Side-chain replacements in a minibinder directed at a DUF4178 domain-containing protein

The target is a DUF4178 domain-containing protein from unclassified Gemmatimonadota, possibly a single domain of it, with the sequence METRKGVEKTDPQWARVRLDANYGLRRGAWYRIVTLTDDQALLEVNRQRVSLPRDSLQIVAAPPQSWSIVPRPRDAKNLAAQWGEKYAVCPGCRNRAQLRQAPQALRCARCDQTFRVAWGEGFVGVG

The starting design is a 64-residue minibinder with the sequence GPEGLPEDFVDYLEEMSLSELEEMLRQVRRGRYVSIYKIPGFYEDMEVLLEELIAEGRRAEAAA

A model of the two together, with the target as the first chain:
């Protein structure tokens, strides 16, 4: 997608940080884009607005409708054991959830919406 | 305190290795870490959280 210089005037877009980008956002989470330029995106994060390089993001033009599947890093000593080998992140409210039985769809306990779990979707791996 | 840090940032740090957390702490202490979050007291709170996560991670490693 080719963007014009300056502020975009199109319908809302959403961004997810690539797994190999280290910018302090929750991996797997989709954030609404407030402003998108040639090289920067301004994201809405918990009532705050943060700016990131555009090339650190996956960007989609429609509201995400599938849980992100995030692989557990092997070296993470602070991530609780109940998360297992992978966990899910809600496309609506970014809540993390366990993936106990490989469900095809999962209801989010926080926002009460049900979304598909994209088991075939590639989430870019770490590093 | 660390309770004031964005939930998204805390989650991000939980996925880091001990060596990554230790390097991050060194960068914060040297004033070389630049956050995307513009929150009063962010770096002070981040330093406390990093110290806690490193201590907890070392205990978890020793218990394994």
């Amino acid at each position: 997608m080719e963007t014009r210089k300056g502020v975009e005037k199109t319908d809302p877009q959403w961004a997810r940080v690539r797994l190999d980008a280290n910018y302090g956002l929750r991996r797997g989470a989709w954030y609404r884009i407030v402003t998108l330029t040639d090289d920067q995106a301004l994201l809405e994060v918990n009532r705050q607005r943060v700016s990131l390089p555009r090339d650190s993001l996956q960007i989609v033009a429609a509201p995400p409708q599938s849980w992100s599947i995030v692989p557990r890093p092997r070296d993470a000593k602070n991530l609780a054991a109940q998360w297992g080998e992978k966990y899910a992140v809600c496309p609506g409210c970014r809540n993390r959830a366990q993936l106990r039985q490989a469900p095809q769809a999962l209801r989010c306990a926080r926002c009460d919406q049900t979304f598909r779990v994209a088991w075939g979707e590639g989430f870019v791996g770490v590093g | 305190g660390p309770e004031g840090l964005p939930e998204d940032f805390v989650d991000y740090l939980e996925e880091m290795s001990l060596s990554e957390l230790e390097e991050m702490l060194r960068q914060v202490r040297r004033g070389r870490y630049v956050s995307i979050y513009k929150i009063p007291g962010f770096y002070e709170d981040m330093e406390v959280l990093l110290e806690e996560l490193i201590a907890e991670g070392r205990r978890a490693e020793a218990a394994a």

All structures and binding effects described here are computed estimates that only experiment could confirm.

The first variant carries F9H, in the binder's first helix, where the phenylalanine rests against G24 of the target. The calculations indicate that F9H disfavors complex formation relative to the starting design. The histidine hydrogen bonds to the G24 backbone, but this apparently does not compensate for losing a nonpolar ring over the exposed glycine, and F9 stays.

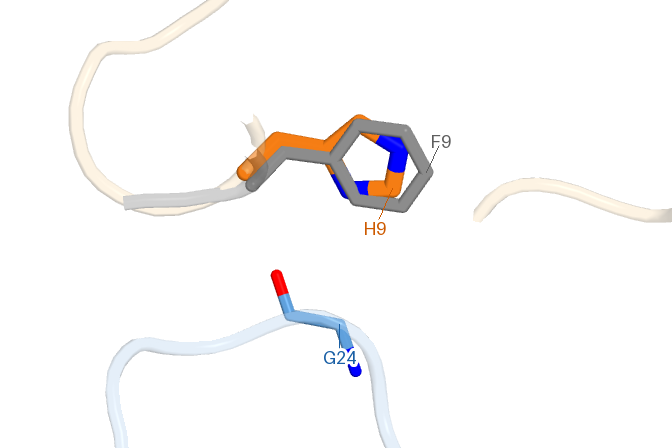
F9H beside target G24, with the old side chain in gray, the new one in orange and target residues in blue. Each close-up shows one of several predicted models, with close polar atoms joined by dashes; the text follows the consensus of the predictions, so the two can differ.

I36F alters a binder loop residue that nestles among Y23, L25, V50 and L52 of the target. With I36F applied, predicted binding is maintained. The phenylalanine reaches only Y23, and binder Y12 leaves target N22, while binder Y37 gains contact with target V45. These shifts may offset one another, and the isoleucine is kept.

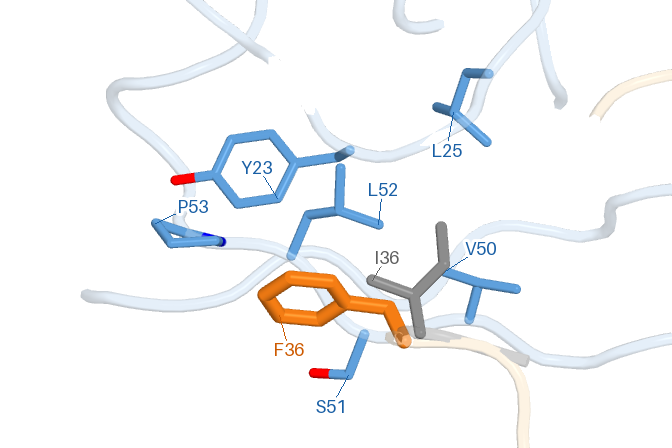
I36F with target Y23, L25, V50 and L52.

L21K changes a leucine in the binder's second helix that only grazes target N78. The modelled interaction loses a great deal of strength against the starting design. No reliable bound arrangement emerges, and so slight a contact cannot explain this. The leucine may support the binder's own fold, or a positive charge may be unwelcome near this basic target surface.

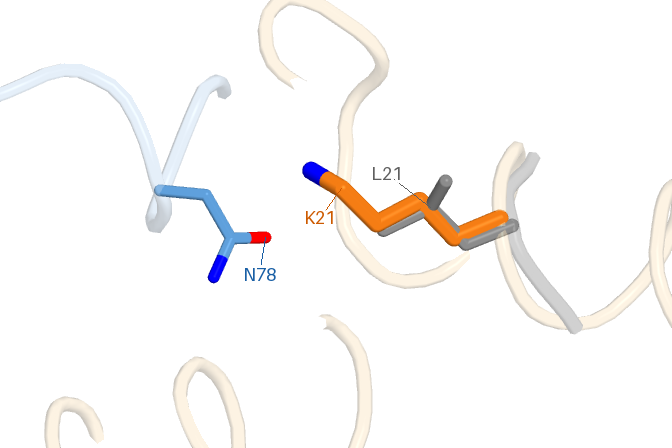
L21K near target N78, with the variant laid onto the earlier design's pose.

S17D lies in the loop after the binder's first helix, where the serine touches target D75. The computed verdict is an improved binder, and this variant becomes the best design so far. The aspartate still touches D75, now placing like charges together, so the local contacts do not explain the gain. Elsewhere, binder L18 leaves target K77, while binder P6 and the backbones of E7 and D8 engage target N46, which may contribute.

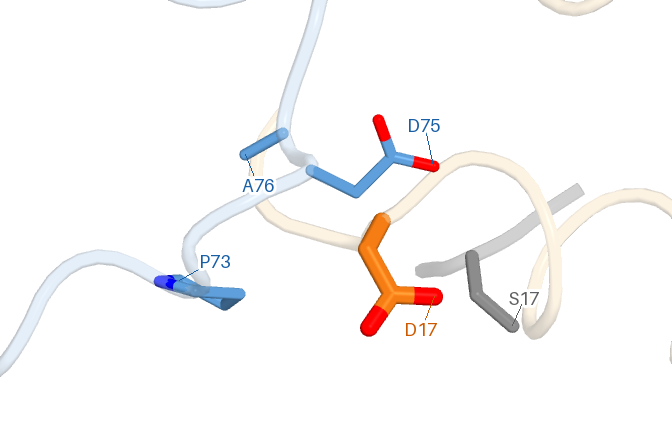
S17D with target P73, D75 and A76.

On this new background, F9Q replaces the binder ring that covers target G24. With F9Q in place, binding is predicted to be much weaker than for the best design so far. The glutamine scarcely reaches G24, and the new contacts with target N46 disappear, although binder L18 returns to target K77. Together with F9H, this suggests that the position needs a nonpolar face.

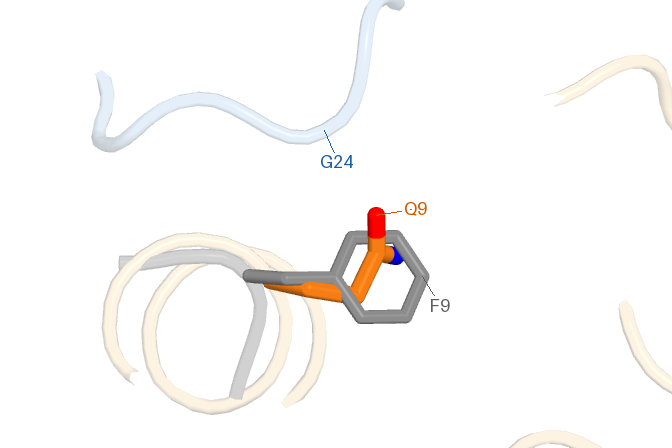
F9Q beside target G24.

E15K affects a binder loop glutamate that forms salt bridges with target R27 and R96, hydrogen bonds to the R27 backbone and lies against Y87. Relative to the best design so far, predicted binding deteriorates sharply. The variant finds no dependable placement on the target, probably because a lysine turns attraction to the arginines into repulsion.

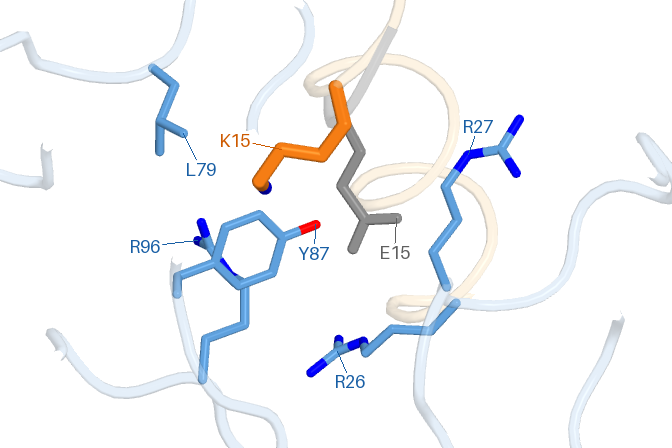
E15K with target R27, Y87 and R96.

E15D shortens the same binder glutamate, the partner of target R27, R96 and Y87, by one methylene group. The calculations indicate that E15D favors complex formation, and it is carried forward alongside S17D. The aspartate keeps the R27 salt bridge, gives up R96, hydrogen bonds to Y87 and touches P73. Binder L18 and Y37 pick up target K77 and G24, respectively, while the recently gained N46 contacts lapse. The shorter arm plausibly seats the negative charge better between R27 and Y87.

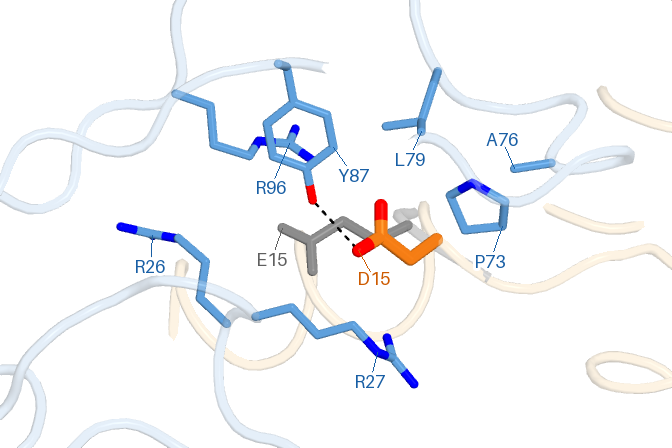
E15D with target R27, P73, Y87 and R96.

D8N acts on an aspartate in the binder's first helix that forms salt bridges with target R26 and R94, hydrogen bonds to Y31 and N46, and touches V45. With D8N applied, binding is expected to be greatly reduced. The modelling yields no convincing complex. Since asparagine is nearly the same size as aspartate, the likely cause is the missing charge, perhaps along with altered hydrogen bonding.

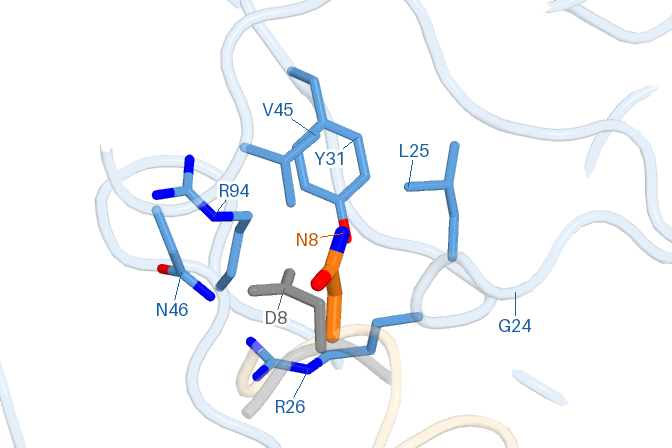
D8N with target R26, Y31, V45, N46 and R94, the variant laid onto the earlier design's pose.

Y12W enlarges a ring on the binder's first helix that hydrogen bonds to target N22 and lies against N22, G24 and R27. The modelled interaction keeps the strength of the best design so far. The tryptophan forgoes the hydrogen bond and covers N22, G24 and L25. Either aromatic side chain seems able to cover this loop, and the tyrosine remains.

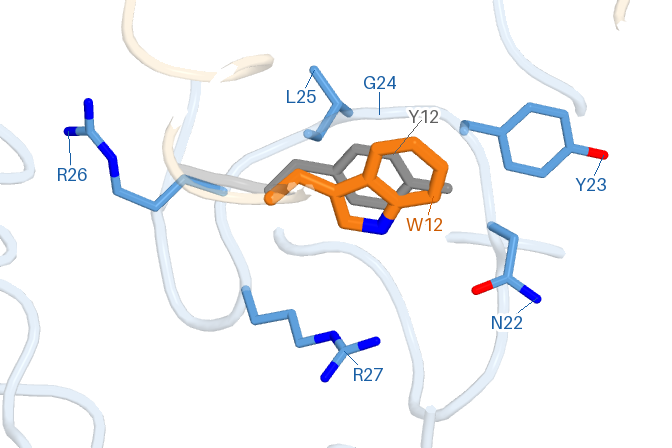
Y12W with target N22, G24, L25 and R27.

M16N replaces a binder loop methionine that only brushes target A76 and K77. The predicted verdict is an improved binder, so M16N joins the best design so far. The asparagine hydrogen bonds to target R27, while binder P6 and D8 regain contacts with target N46 and binder L18 leaves target K77. A short polar group probably serves better beside an arginine than a flexible, largely unengaged nonpolar chain.

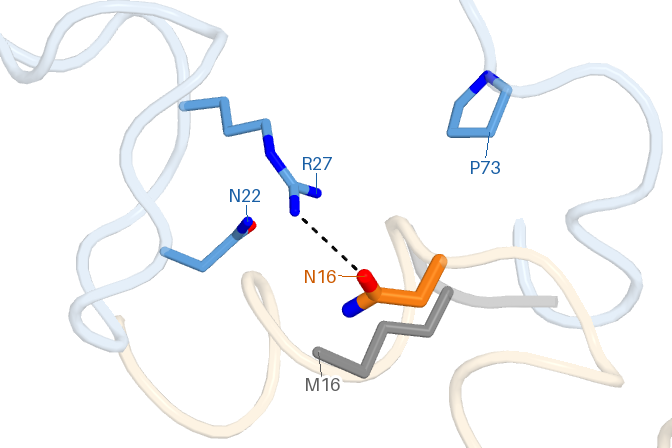
M16N with target N22, R27 and P73.

L18E falls at the start of the binder's second helix, where the leucine shares a backbone-to-backbone hydrogen bond with target D75. With L18E in place, computed binding is about the same as for the best design so far. The glutamate preserves that bond and touches target K77 without forming a salt bridge. A main-chain contact presumably depends little on the side chain, and L18 is retained.

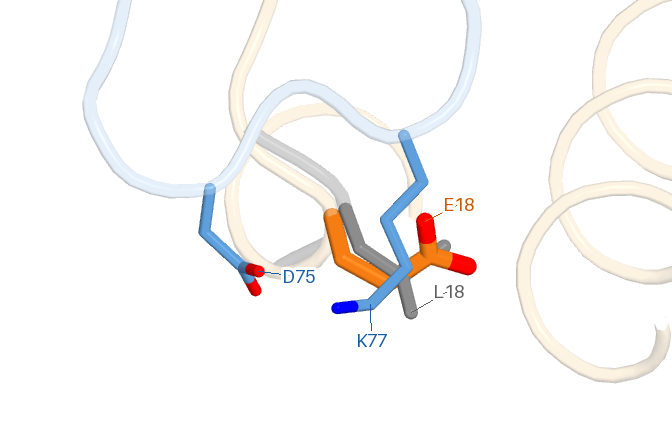
L18E with target D75 and K77.

D17Y revisits the binder aspartate introduced earlier, which now touches target D75 and hydrogen bonds to the backbone of R74 and D75. Predicted binding deteriorates relative to the best design so far. The tyrosine lies against P73 and D75 but makes neither hydrogen bond, and binder Y37 loses its packing against target G24. The backbone bonds appear to be worth more than the added ring contact.

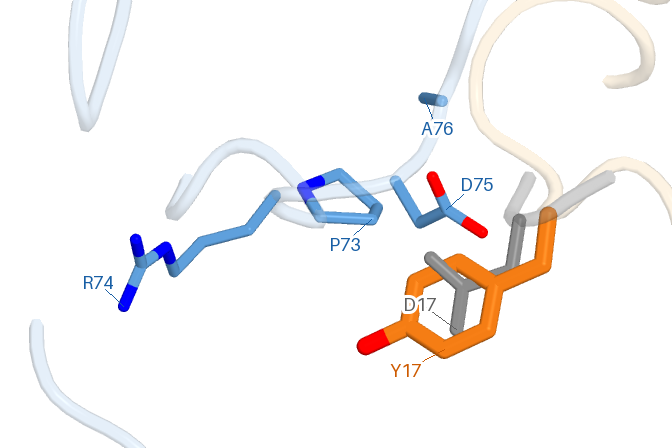
D17Y with target P73, R74 and D75.

E56I changes a glutamate in the binder's third helix that hydrogen bonds to target N78. The calculations indicate that E56I is neutral toward complex formation, and it is not adopted. The isoleucine hardly meets N78, and binder Y37 again loses its packing against target G24. The hydrogen bond probably contributes little, as is common for exposed polar groups that water can satisfy equally well.

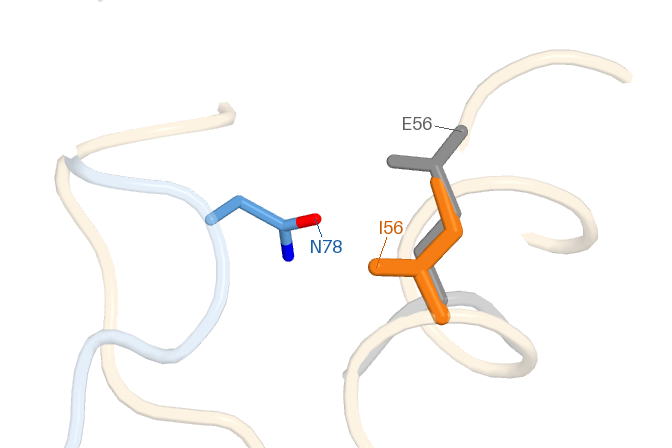
E56I beside target N78.

E61K reverses a charge near the end of the binder's third helix, where the glutamate sits close to the similarly charged target D75. With E61K applied, binding is expected to be maintained. The lysine touches target K77, so it may simply exchange one mildly unfavorable neighbor for another. The glutamate stays.

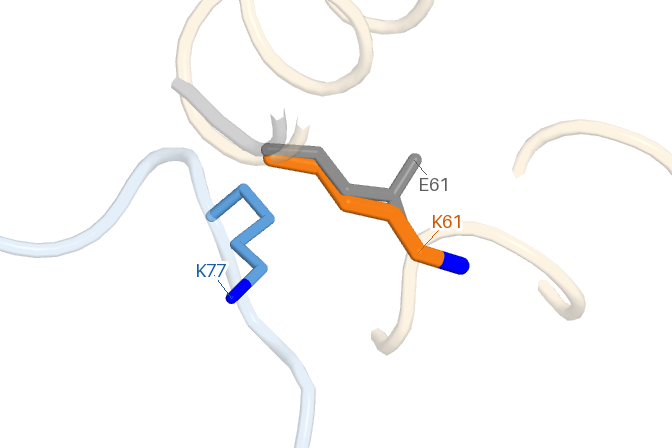
E61K beside target K77.

E7R alters a glutamate early in the binder's first helix that forms salt bridges with target R26 and R110 and hydrogen bonds to N46 through its backbone. The modelled interaction loses much of its strength against the best design so far. The arginine sits near the positive R110, binder D8 loses its salt bridge to target R26, and binder P6 leaves target N46. R26 gains contacts with binder D11 and D15 instead, suggesting that the charge reversal disturbs the whole surrounding network.

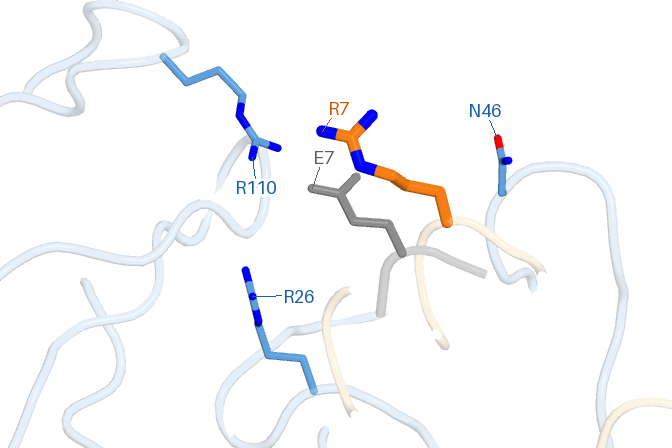
E7R with target R26, N46 and R110.

D17K puts a positive charge in place of the binder aspartate that hydrogen bonds to the backbone of target R74 and D75. The computed verdict is an impaired binder. The lysine touches D75 without a salt bridge, the backbone hydrogen bonds vanish, and binder N16 loses its bond to target R27. As with D17Y, the result suggests that a short hydrogen-bond acceptor suits this position, despite the neighboring acid.

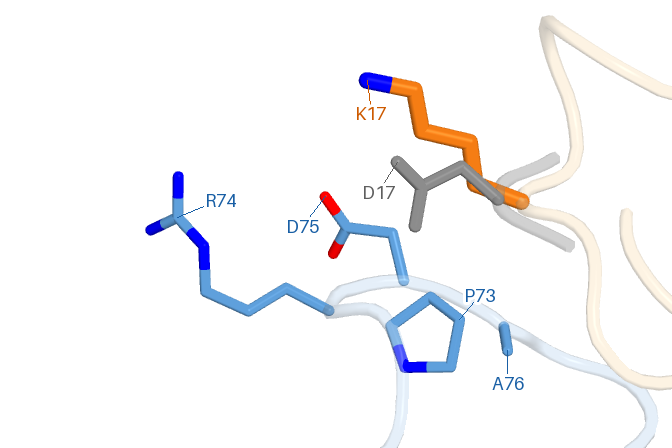
D17K with target P73, R74 and D75.

D8Y substitutes a large ring for the binder aspartate held among target R26, Y31, V45, N46 and R94. With D8Y in place, predicted binding is far weaker than for the best design so far. No well-defined complex results. Bulk may add to the damage, but D8N points to the lost carboxylate as the common cause.

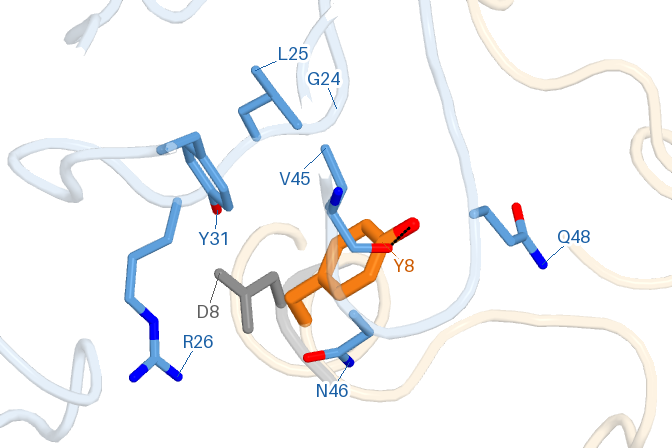
D8Y with target R26, Y31, V45 and N46.

The best design overall is E15D+M16N+S17D, which is predicted to bind far better than the starting design and has a confidently modelled interface. Its sequence is GPEGLPEDFVDYLEDNDLSELEEMLRQVRRGRYVSIYKIPGFYEDMEVLLEELIAEGRRAEAAA

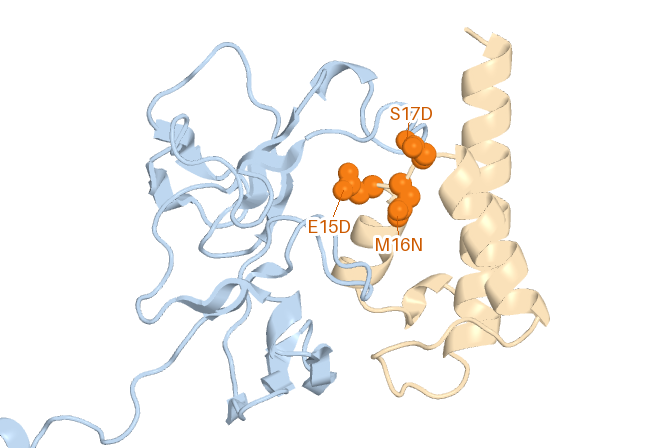
The final complex, with the target in pale blue, the binder in pale orange and the side chains changed by E15D+M16N+S17D as orange spheres.

For this target, the predictions favor a binder that presents acidic side chains to an arginine-rich surface. Binder E7 pairs with target R26 and R110, D8 with R26 and R94, and D15 with R27, where aspartate outperforms glutamate. Binder D11 and E14 also meet target R96, though neither is varied here. In the binder's loop, the models prefer short polar residues: asparagine at 16 for target R27, and aspartate at 17 for the backbone of target R74 and D75.

Nonpolar contacts complete the modelled interface, with phenylalanine at binder position 9 over target G24, tyrosine or tryptophan at 12, and isoleucine or phenylalanine at 36 beside target Y23. Binder positions 18, 56 and 61 tolerate the replacements tried without predicted gain. The calculations argue against positive charge at binder positions 7, 15, 17 and 21, loss of the carboxylate at 8, polar side chains at 9, and a bulky ring at 17.